# A minibinder against a bacterial pyridoxamine 5'-phosphate oxidase N-terminal domain-containing protein

Target sequence: MKELQEYFENSKGFGVLATADSNGKVNAAIYSRPHFLEKETVTFIMRDRLTHHNLQSNPSATFLFVEEGAGFQGKRLYLKKTREENNPELVKKIKRRKLNDDNEEPTFLVYFTVEKELPLIGA

Starting binder, 82 residues: STEEKVMRAFNRAMADVAEEEDGSDEAMEAMMRVMAMMMQLLAQGFSPEEVGRRLAERVRSLPPRQREIAQRIVRRIMEELS

Predicted starting complex, target first:
Amino acid sequence: MKELQEYFENSKGFGVLATADSNGKVNAAIYSRPHFLEKETVTFIMRDRLTHHNLQSNPSATFLFVEEGAGFQGKRLYLKKTREENNPELVKKIKRRKLNDDNEEPTFLVYFTVEKELPLIGA
Amino acid sequence: STEEKVMRAFNRAMADVAEEEDGSDEAMEAMMRVMAMMMQLLAQGFSPEEVGRRLAERVRSLPPRQREIAQRIVRRIMEELS
């Protein structure tokens, strides 16, 4: 986990977070690199959109992260939600940029354990 | 190569925009549209500068919210390519 935290603190990029509802209907959305607020977990800031909705009934997610270089380097994380919290003050402290539509939309901190870590392109 | 320069610029732009837009449906759509336009322009053999200029023109026709995000993506691409 310390190695993963160091990786994301030193690697700019963007990702796709894939989730599914209880029927297995999938969704994918753009997410930035995770935050590290608890031991052995990764944390995402989420608005109350389809990703968050899916995670209320299905804790499984996959995060595909693409580093900012041209070579398609990055990681794939297989994640399982453990908990979430509504903590707007903490979100304001940890977000790396101001959200473009910073307009009172509820935000949540969603916590995951990492079940598996792979390189973005198979090794 | 031109493809590598443009792709790096796109990935850098997305790194910043993703931090502004976490989970936005409009960001996913804007990203996909910019990527598609970019790939078409690269296939036609345009220079990095011309790819950026043509992207800026093409994104103007997008719906307002997607257009705003796409314009931020393209502006950052053009800054990297200049």
């Amino acid at each position: 986990m310390k190695e993963l935290q160091e990786y994301f603190e030193n690697s700019k990029g963007f990702g796709v977070l894939a989730t599914a509802d209880s029927n297995g209907k999938v969704n994918a959305a753009i997410y930035s690199r995770p935050h590290f607020l608890e031991k052995e977990t990764v944390t995402f800031i989420m608005r109350d959109r389809l990703t968050h909705h899916n995670l209320q009934s299905n804790p499984s997610a996959t995060f595909l992260f693409v580093e900012e270089g041209a070579g398609f380097q990055g990681k794939r994380l297989y994640l399982k939600k453990t908990r979430e919290e509504n903590n707007p003050e903490l979100v304001k402290k940890i977000k790396r940029r101001k959200l473009n539509d910073d307009n009172e939309e509820p935000t949540f901190l969603v916590y995951f354990t990492v079940e598996k870590e792979l390189p973005l392109i198979g090794a | 190569s031109t493809e590598e320069k443009v792709m790096r610029a796109f990935n850098r732009a997305m790194a910043d925009v993703a931090e502004e837009e976490d989970g936005s449906d409009e960001a996913m759509e804007a990203m996909m549209r910019v990527m598609a336009m970019m790939m078409q322009l690269l296939a036609q053999g345009f220079s990095p500068e011309e790819v950026g200029r043509r992207l800026a023109e093409r994104v103007r026709s997008l719906p307002p919210r997607q257009r705003e995000i796409a314009q931020r993506i393209v502006r950052r691409i053009m800054e990297e390519l200049s």

All structures and binding outcomes described here were computed, and none was measured.

## Helix 1 and the start of helix 2

The first candidate was Glu19Arg. The binder's Glu19, in helix 1, lay against target Ser32, Arg96 and Arg97 and formed salt bridges with target Arg33 and Arg97. Honestly, the mutant looked like a big step backward in predicted binding. It could not be docked with confidence. A bulky cation among three arginines was a plausible culprit, though there was no reliable structure to confirm it. The starting design remained the parent.

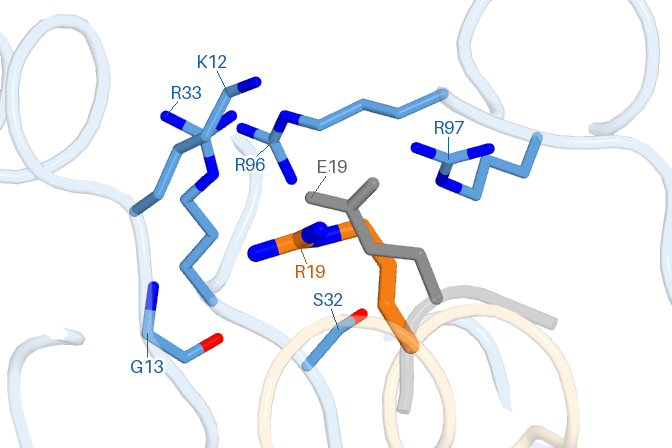
Glu19Arg laid onto the earlier design's pose near target Arg33, Arg96 and Arg97, with the old side chain gray, the new one orange and target residues blue. In every panel, a dashed line is a polar contact in that particular model; a bond that most other predictions lack is treated as absent in the text.

Asp25Val changed a helix 2 residue that only grazed target Arg49. Its effect on binding was computed, and the call was unfavorable. Valine just brushed target Asn27, and the salt bridge from binder Glu20 to target Arg97 disappeared. Removing a polar group from this edge may have unsettled the fit.

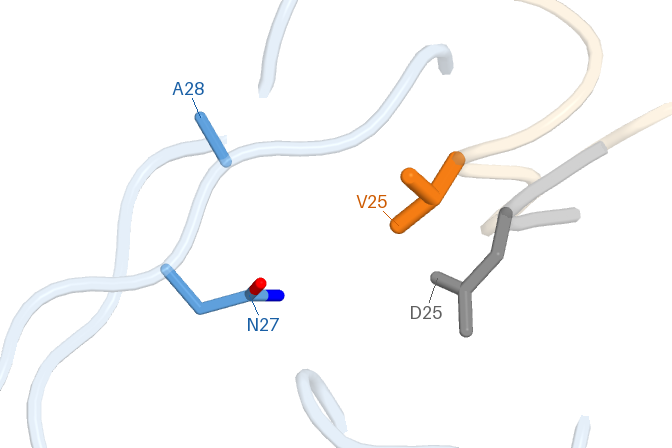
Asp25Val beside target Asn27 and Ala28.

Next came Asn11Arg/Met31Phe. Asn11, in helix 1, rested on target Glu68 and hydrogen-bonded to the Gly69 backbone, while Met31, in helix 2, touched target Phe14 and Ile30. Following these swaps, the binder was predicted to bind less tightly. Arg11 reached the backbones of both Glu68 and Gly69, but Phe31 kept only Ile30. The lost Phe14 contact may have mattered, although either swap could have been responsible.

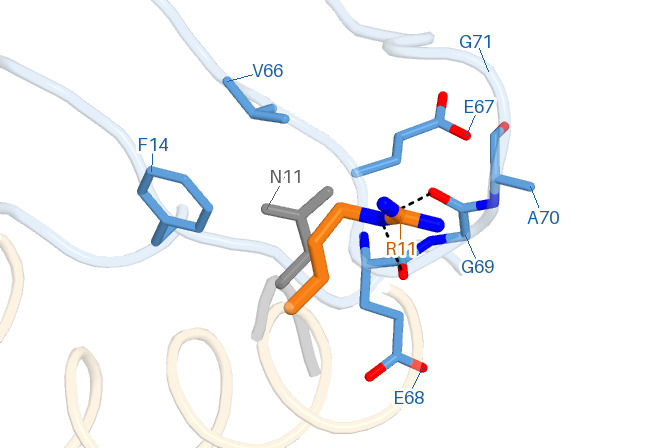
Asn11Arg beside target Glu68 and Gly69.

Asp16Glu/Ala18Met altered two helix 1 residues. Asp16 had a salt bridge to target Arg97, and Ala18 sat against target Phe14 and Ser32. The mutant looked like a major setback in the predictions, with no dependable binding mode. Since the swap at 16 preserved the charge, I suspected crowding by methionine, but the pair did not separate the two.

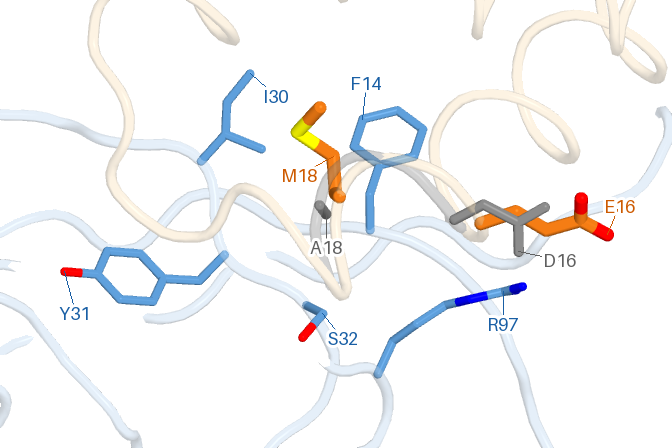
Asp16Glu/Ala18Met with target Phe14, Ser32 and Arg97.

## Helix 2 and the target strand around Ile30

In Arg12Lys/Met28Phe, the outgoing Arg12 of helix 1 leaned on target Glu68, and Met28 of helix 2 covered target Val16, Ala28, Ala29 and Ile30. The computed effect on binding was favorable, and this candidate became the parent. Lys12 stayed on Glu68, and Phe28 covered Val16, Ala28 and Ile30. Binder Asp25 gained a hydrogen bond to target Asn27, while helix 1 traded some contacts. A rigid aromatic ring plausibly suited this nonpolar strand surface, though the lysine may also have contributed.

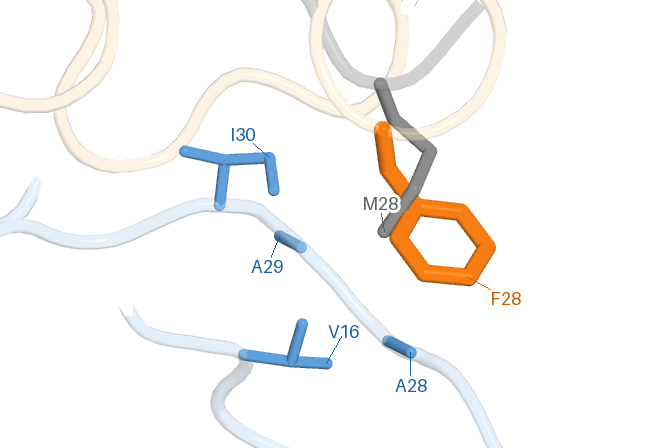
Met28Phe against target Val16, Ala28, Ala29 and Ile30.

Asp25Glu lengthened the side chain that now hydrogen-bonded to target Asn27. Following this swap, the binder was expected to bind more tightly, and it became the new parent. Glu25 kept the hydrogen bond and also lay against Asn27, while binder Ser24 gained a backbone-to-backbone hydrogen bond with target Ile30. The extra methylene probably let the carboxylate reach its partner while the preceding loop settled onto the strand.

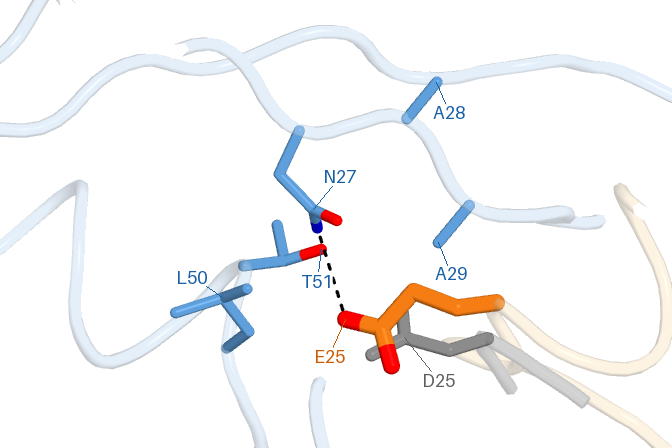
Asp25Glu near target Asn27, Ala28 and Ala29.

Glu4Gln removed a charge near the start of helix 1, where Glu4 touched target Ala70. Honestly, the modelled mutant looked like a wash, and the parent stayed. Gln4 made the same contact, and binder Glu25 picked up target Ala29. Resting on an alanine presumably required no charge.

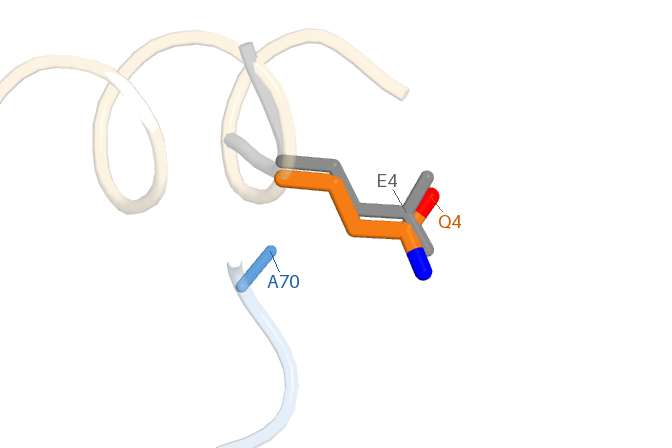
Glu4Gln beside target Ala70.

Glu25Met replaced the carboxylate that bonded to and rested on target Asn27. The predicted effect on binding was unfavorable. Methionine only skimmed target Asn27 and Ala28, and the hydrogen bond was gone. Together with the valine result, this suggested that position 25 needed a polar tip as well as reach.

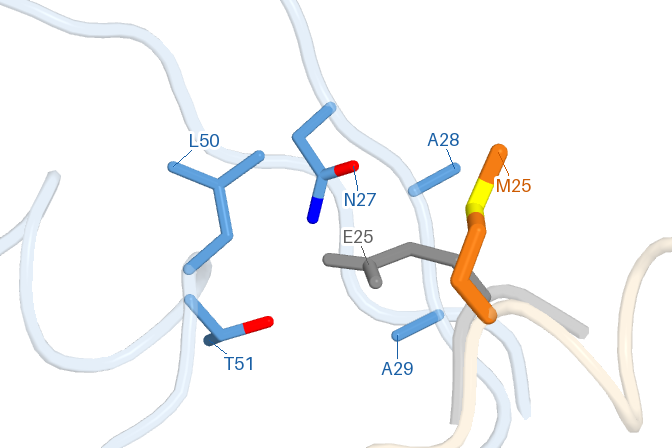
Glu25Met near target Asn27 and Ala28.

## Helix 1 along target Phe14 and the Gly69 loop

Asn11Arg/Phe28Met touched both helices. In this parent, Asn11 hydrogen-bonded to the backbones of target Gly69 and Gly71, and Phe28 lay on target Val16, Ala28 and Ile30. Following the swaps, the binder was predicted to bind far less tightly. Arg11 bonded to the Glu68 and Gly69 backbones and touched Phe72, but not Gly71, and Met28 did not hold Val16. Binder Asp16 gained salt bridges, yet Glu4, Met7 and Arg8 lost contacts with target Ala70 or Gly69. The long arginine may have pushed the helix off this loop, compounding the loss of the ring.

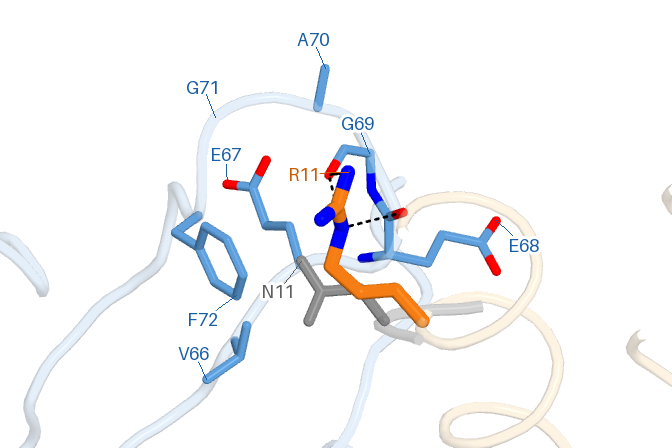
Asn11Arg against the target segment from Val66 to Phe72.

Met14Glu/Ala27Met changed Met14 of helix 1, which lay on target Phe14 and Ile30, and Ala27 of helix 2, which also touched Ile30. The mutant looked like a long step backward in predicted binding, and no trustworthy complex emerged. Burying a carboxylate on this greasy patch would be costly, and methionine at 27 may have been too large. Either could have sufficed.

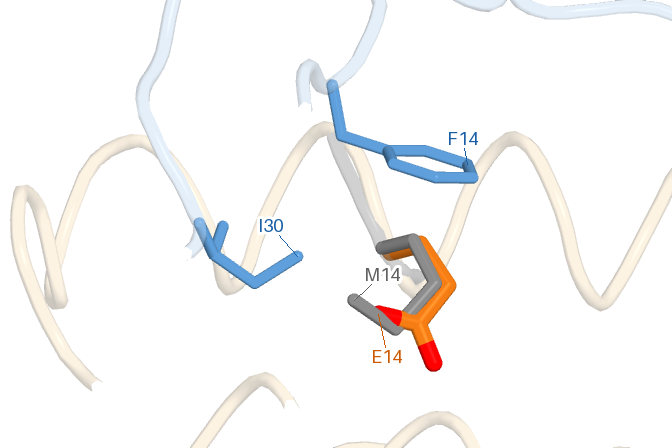
Met14Glu by target Phe14 and Ile30.

Asn11Phe/Arg76Lys exchanged the amide bonded to the target's Gly69 and Gly71 backbones, along with a helix 4 arginine that had no persistent target contact. The computed call on binding was strongly unfavorable. Lys76 also stayed clear of the target. Phe11 touched target Phe14, Val66, Glu68, Gly69, Ala70 and Phe72 but made neither hydrogen bond. Binder Glu4 and Met7 lost target Ala70, and Met7 lost Phe72 too. The broader packing apparently could not make up for unpaired backbone groups and a displaced helix end.

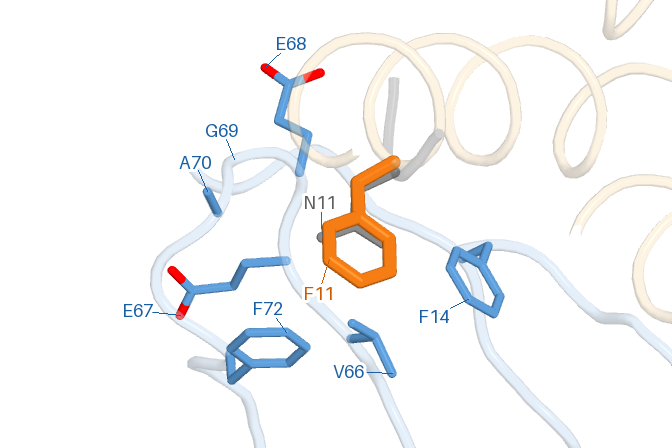
Asn11Phe among target Phe14, Val66, Glu68 and Phe72.

Ala18Ile enlarged the small side chain tucked against target Phe14 and Ser32. Following this swap alone, the binder was expected to bind much less tightly, and it could not be placed reliably. As in the candidate carrying Ala18Met, the simplest reading was that helix 1 passed too close to the target here to accommodate a large residue.

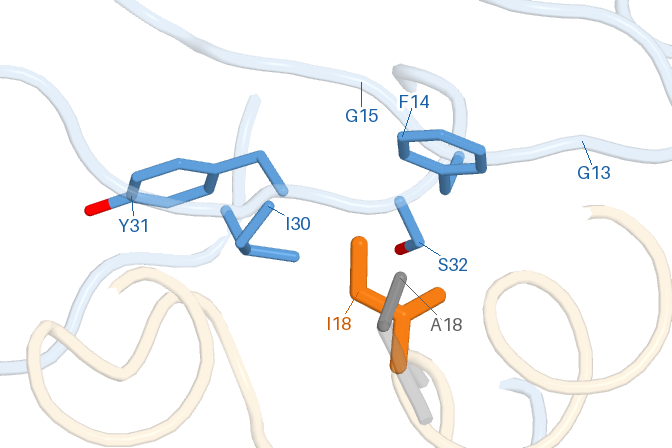
Ala18Ile near target Gly13, Phe14 and Ser32.

Glu19Lys reversed a charge whose only contact in this parent was a salt bridge to target Arg33. Honestly, it looked like a wash in the predictions, so the parent was kept. Lys19 found no lasting partner, and binder Glu25 added a contact with target Ala29. The salt bridge thus seemed dispensable, and positive charge alone could not explain the Glu19Arg result. The difference may have lain in the side chain, or in the earlier parent, where Glu19 also engaged target Arg96 and Arg97.

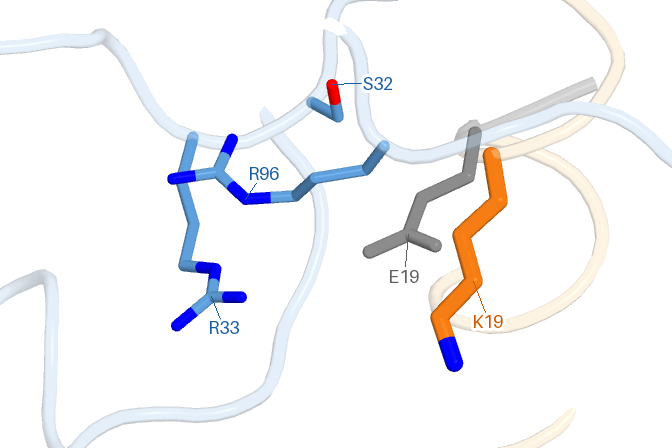
Glu19Lys near target Ser32, Arg33 and Arg96.

Glu4Gly/Asn11Lys removed the side chain resting on target Ala70 and replaced the amide bonded to the Gly69 and Gly71 backbones. The modelled effect on binding was unfavorable. Lys11 kept both hydrogen bonds and touched target Glu68, but Gly4 made no regular contact, and binder Met7 lost target Ala70 and Phe72. Binder Asp16 and Glu19 gained contacts with target Arg97, evidently without compensating. Glycine may have frayed the helix, or lysine may have shifted it.

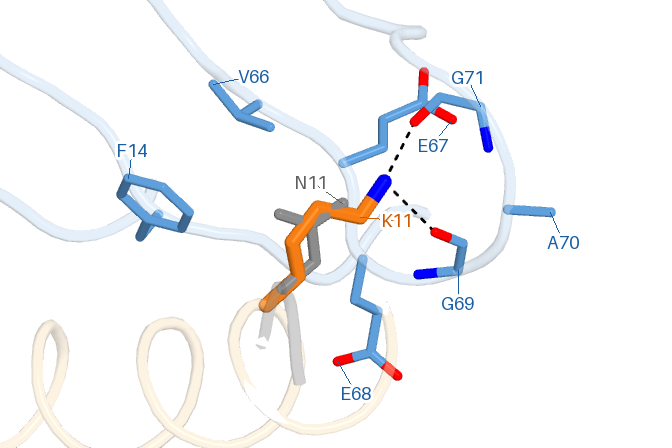
Asn11Lys beside target Glu68, Gly69 and Gly71.

Asn11His/Arg33Ser changed the same amide, together with the binder's own Arg33, a helix 2 residue with no stable target contact. Following these swaps, the binder was predicted to bind more tightly, and this became the parent. His11 retained both backbone hydrogen bonds and added packing on target Val66 and Phe72. Binder Glu25 picked up target Ala29, while Ser33 stayed off the interface. A compact polar ring plausibly combined asparagine's bonding with some of phenylalanine's packing, although histidine was never tried alone.

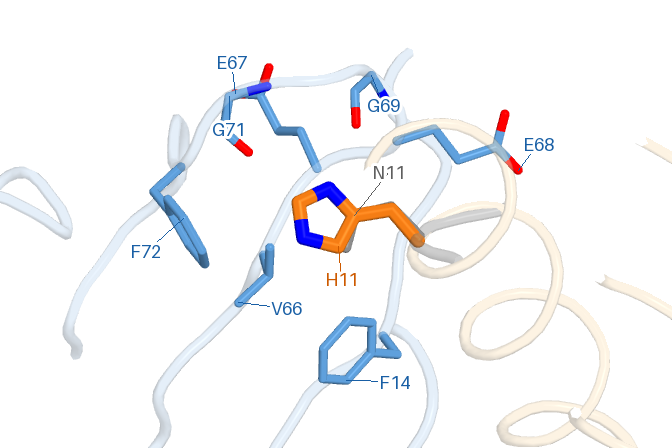
Asn11His among target Val66, Gly69, Gly71 and Phe72.

## The loop between helices 1 and 2

Glu21Arg/Gly23Glu altered the binder's connecting loop. Glu21 lightly brushed target Ile30 and Arg47, and Gly23 made a backbone-to-backbone hydrogen bond with Ile30. The mutant looked like a step backward in predicted binding. Arg21 sat close to the like charges of target Arg47 and Arg49. Glu23 hydrogen-bonded to target Tyr31 and the Arg47 backbone and touched Arg49, but the bond to Ile30 was lost. Repulsion, the loss of glycine's conformational freedom, or both could have outweighed the new contacts.

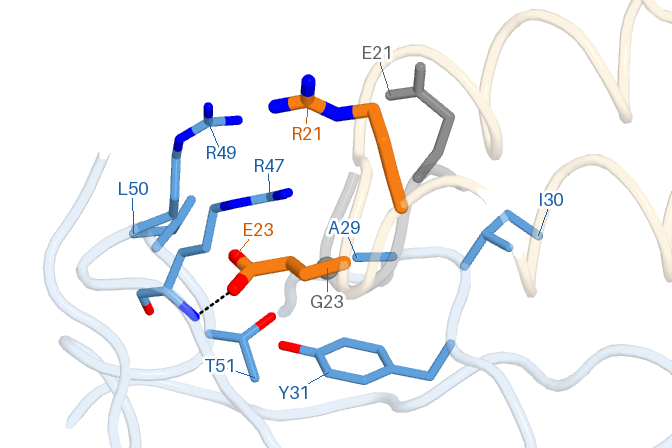
Glu21Arg/Gly23Glu near target Ile30, Tyr31, Arg47 and Arg49.

## What this target wants

The best design carried Asn11His/Arg12Lys/Asp25Glu/Met28Phe/Arg33Ser. Its modelled interface was confident, and its predicted binding was far better than that of the starting design.

Final sequence: STEEKVMRAFHKAMADVAEEEDGSEEAFEAMMSVMAMMMQLLAQGFSPEEVGRRLAERVRSLPPRQREIAQRIVRRIMEELS

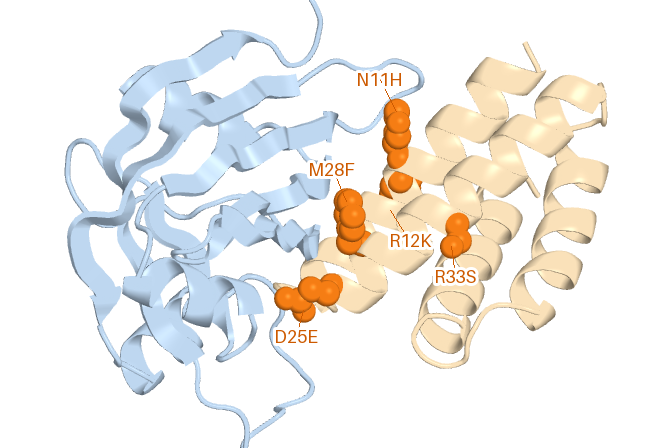
The whole final complex, with the target pale blue, the binder pale orange and the side chains that differ from the start as orange spheres.

The predictions favored a nonpolar center, with binder Met14, Ala18, Ala27 and Met31 around target Phe14 and Ile30, and an aromatic ring at binder position 28 reaching target Val16. At the target's Gly69 loop, they favored a compact polar ring at position 11 that could both pack and bond to the backbone, with binder Met7 and Arg8 seated alongside. At the other edge, they favored glutamate at 25 against target Asn27, and a binder loop whose Gly23 and Ser24 backbones paired with target Ile30. The charges at binder positions 4 and 19 seemed dispensable in the later parent.

The clearest things to avoid, by these predictions, were bulk at binder position 18, nonpolar side chains at 25 and, at least in the starting design, arginine at 19. Paired swaps also cast doubt on a charge at 14, bulk at 27, arginine, lysine or phenylalanine at 11, phenylalanine at 31, glycine at 4, a cation at 21 and replacing Gly23.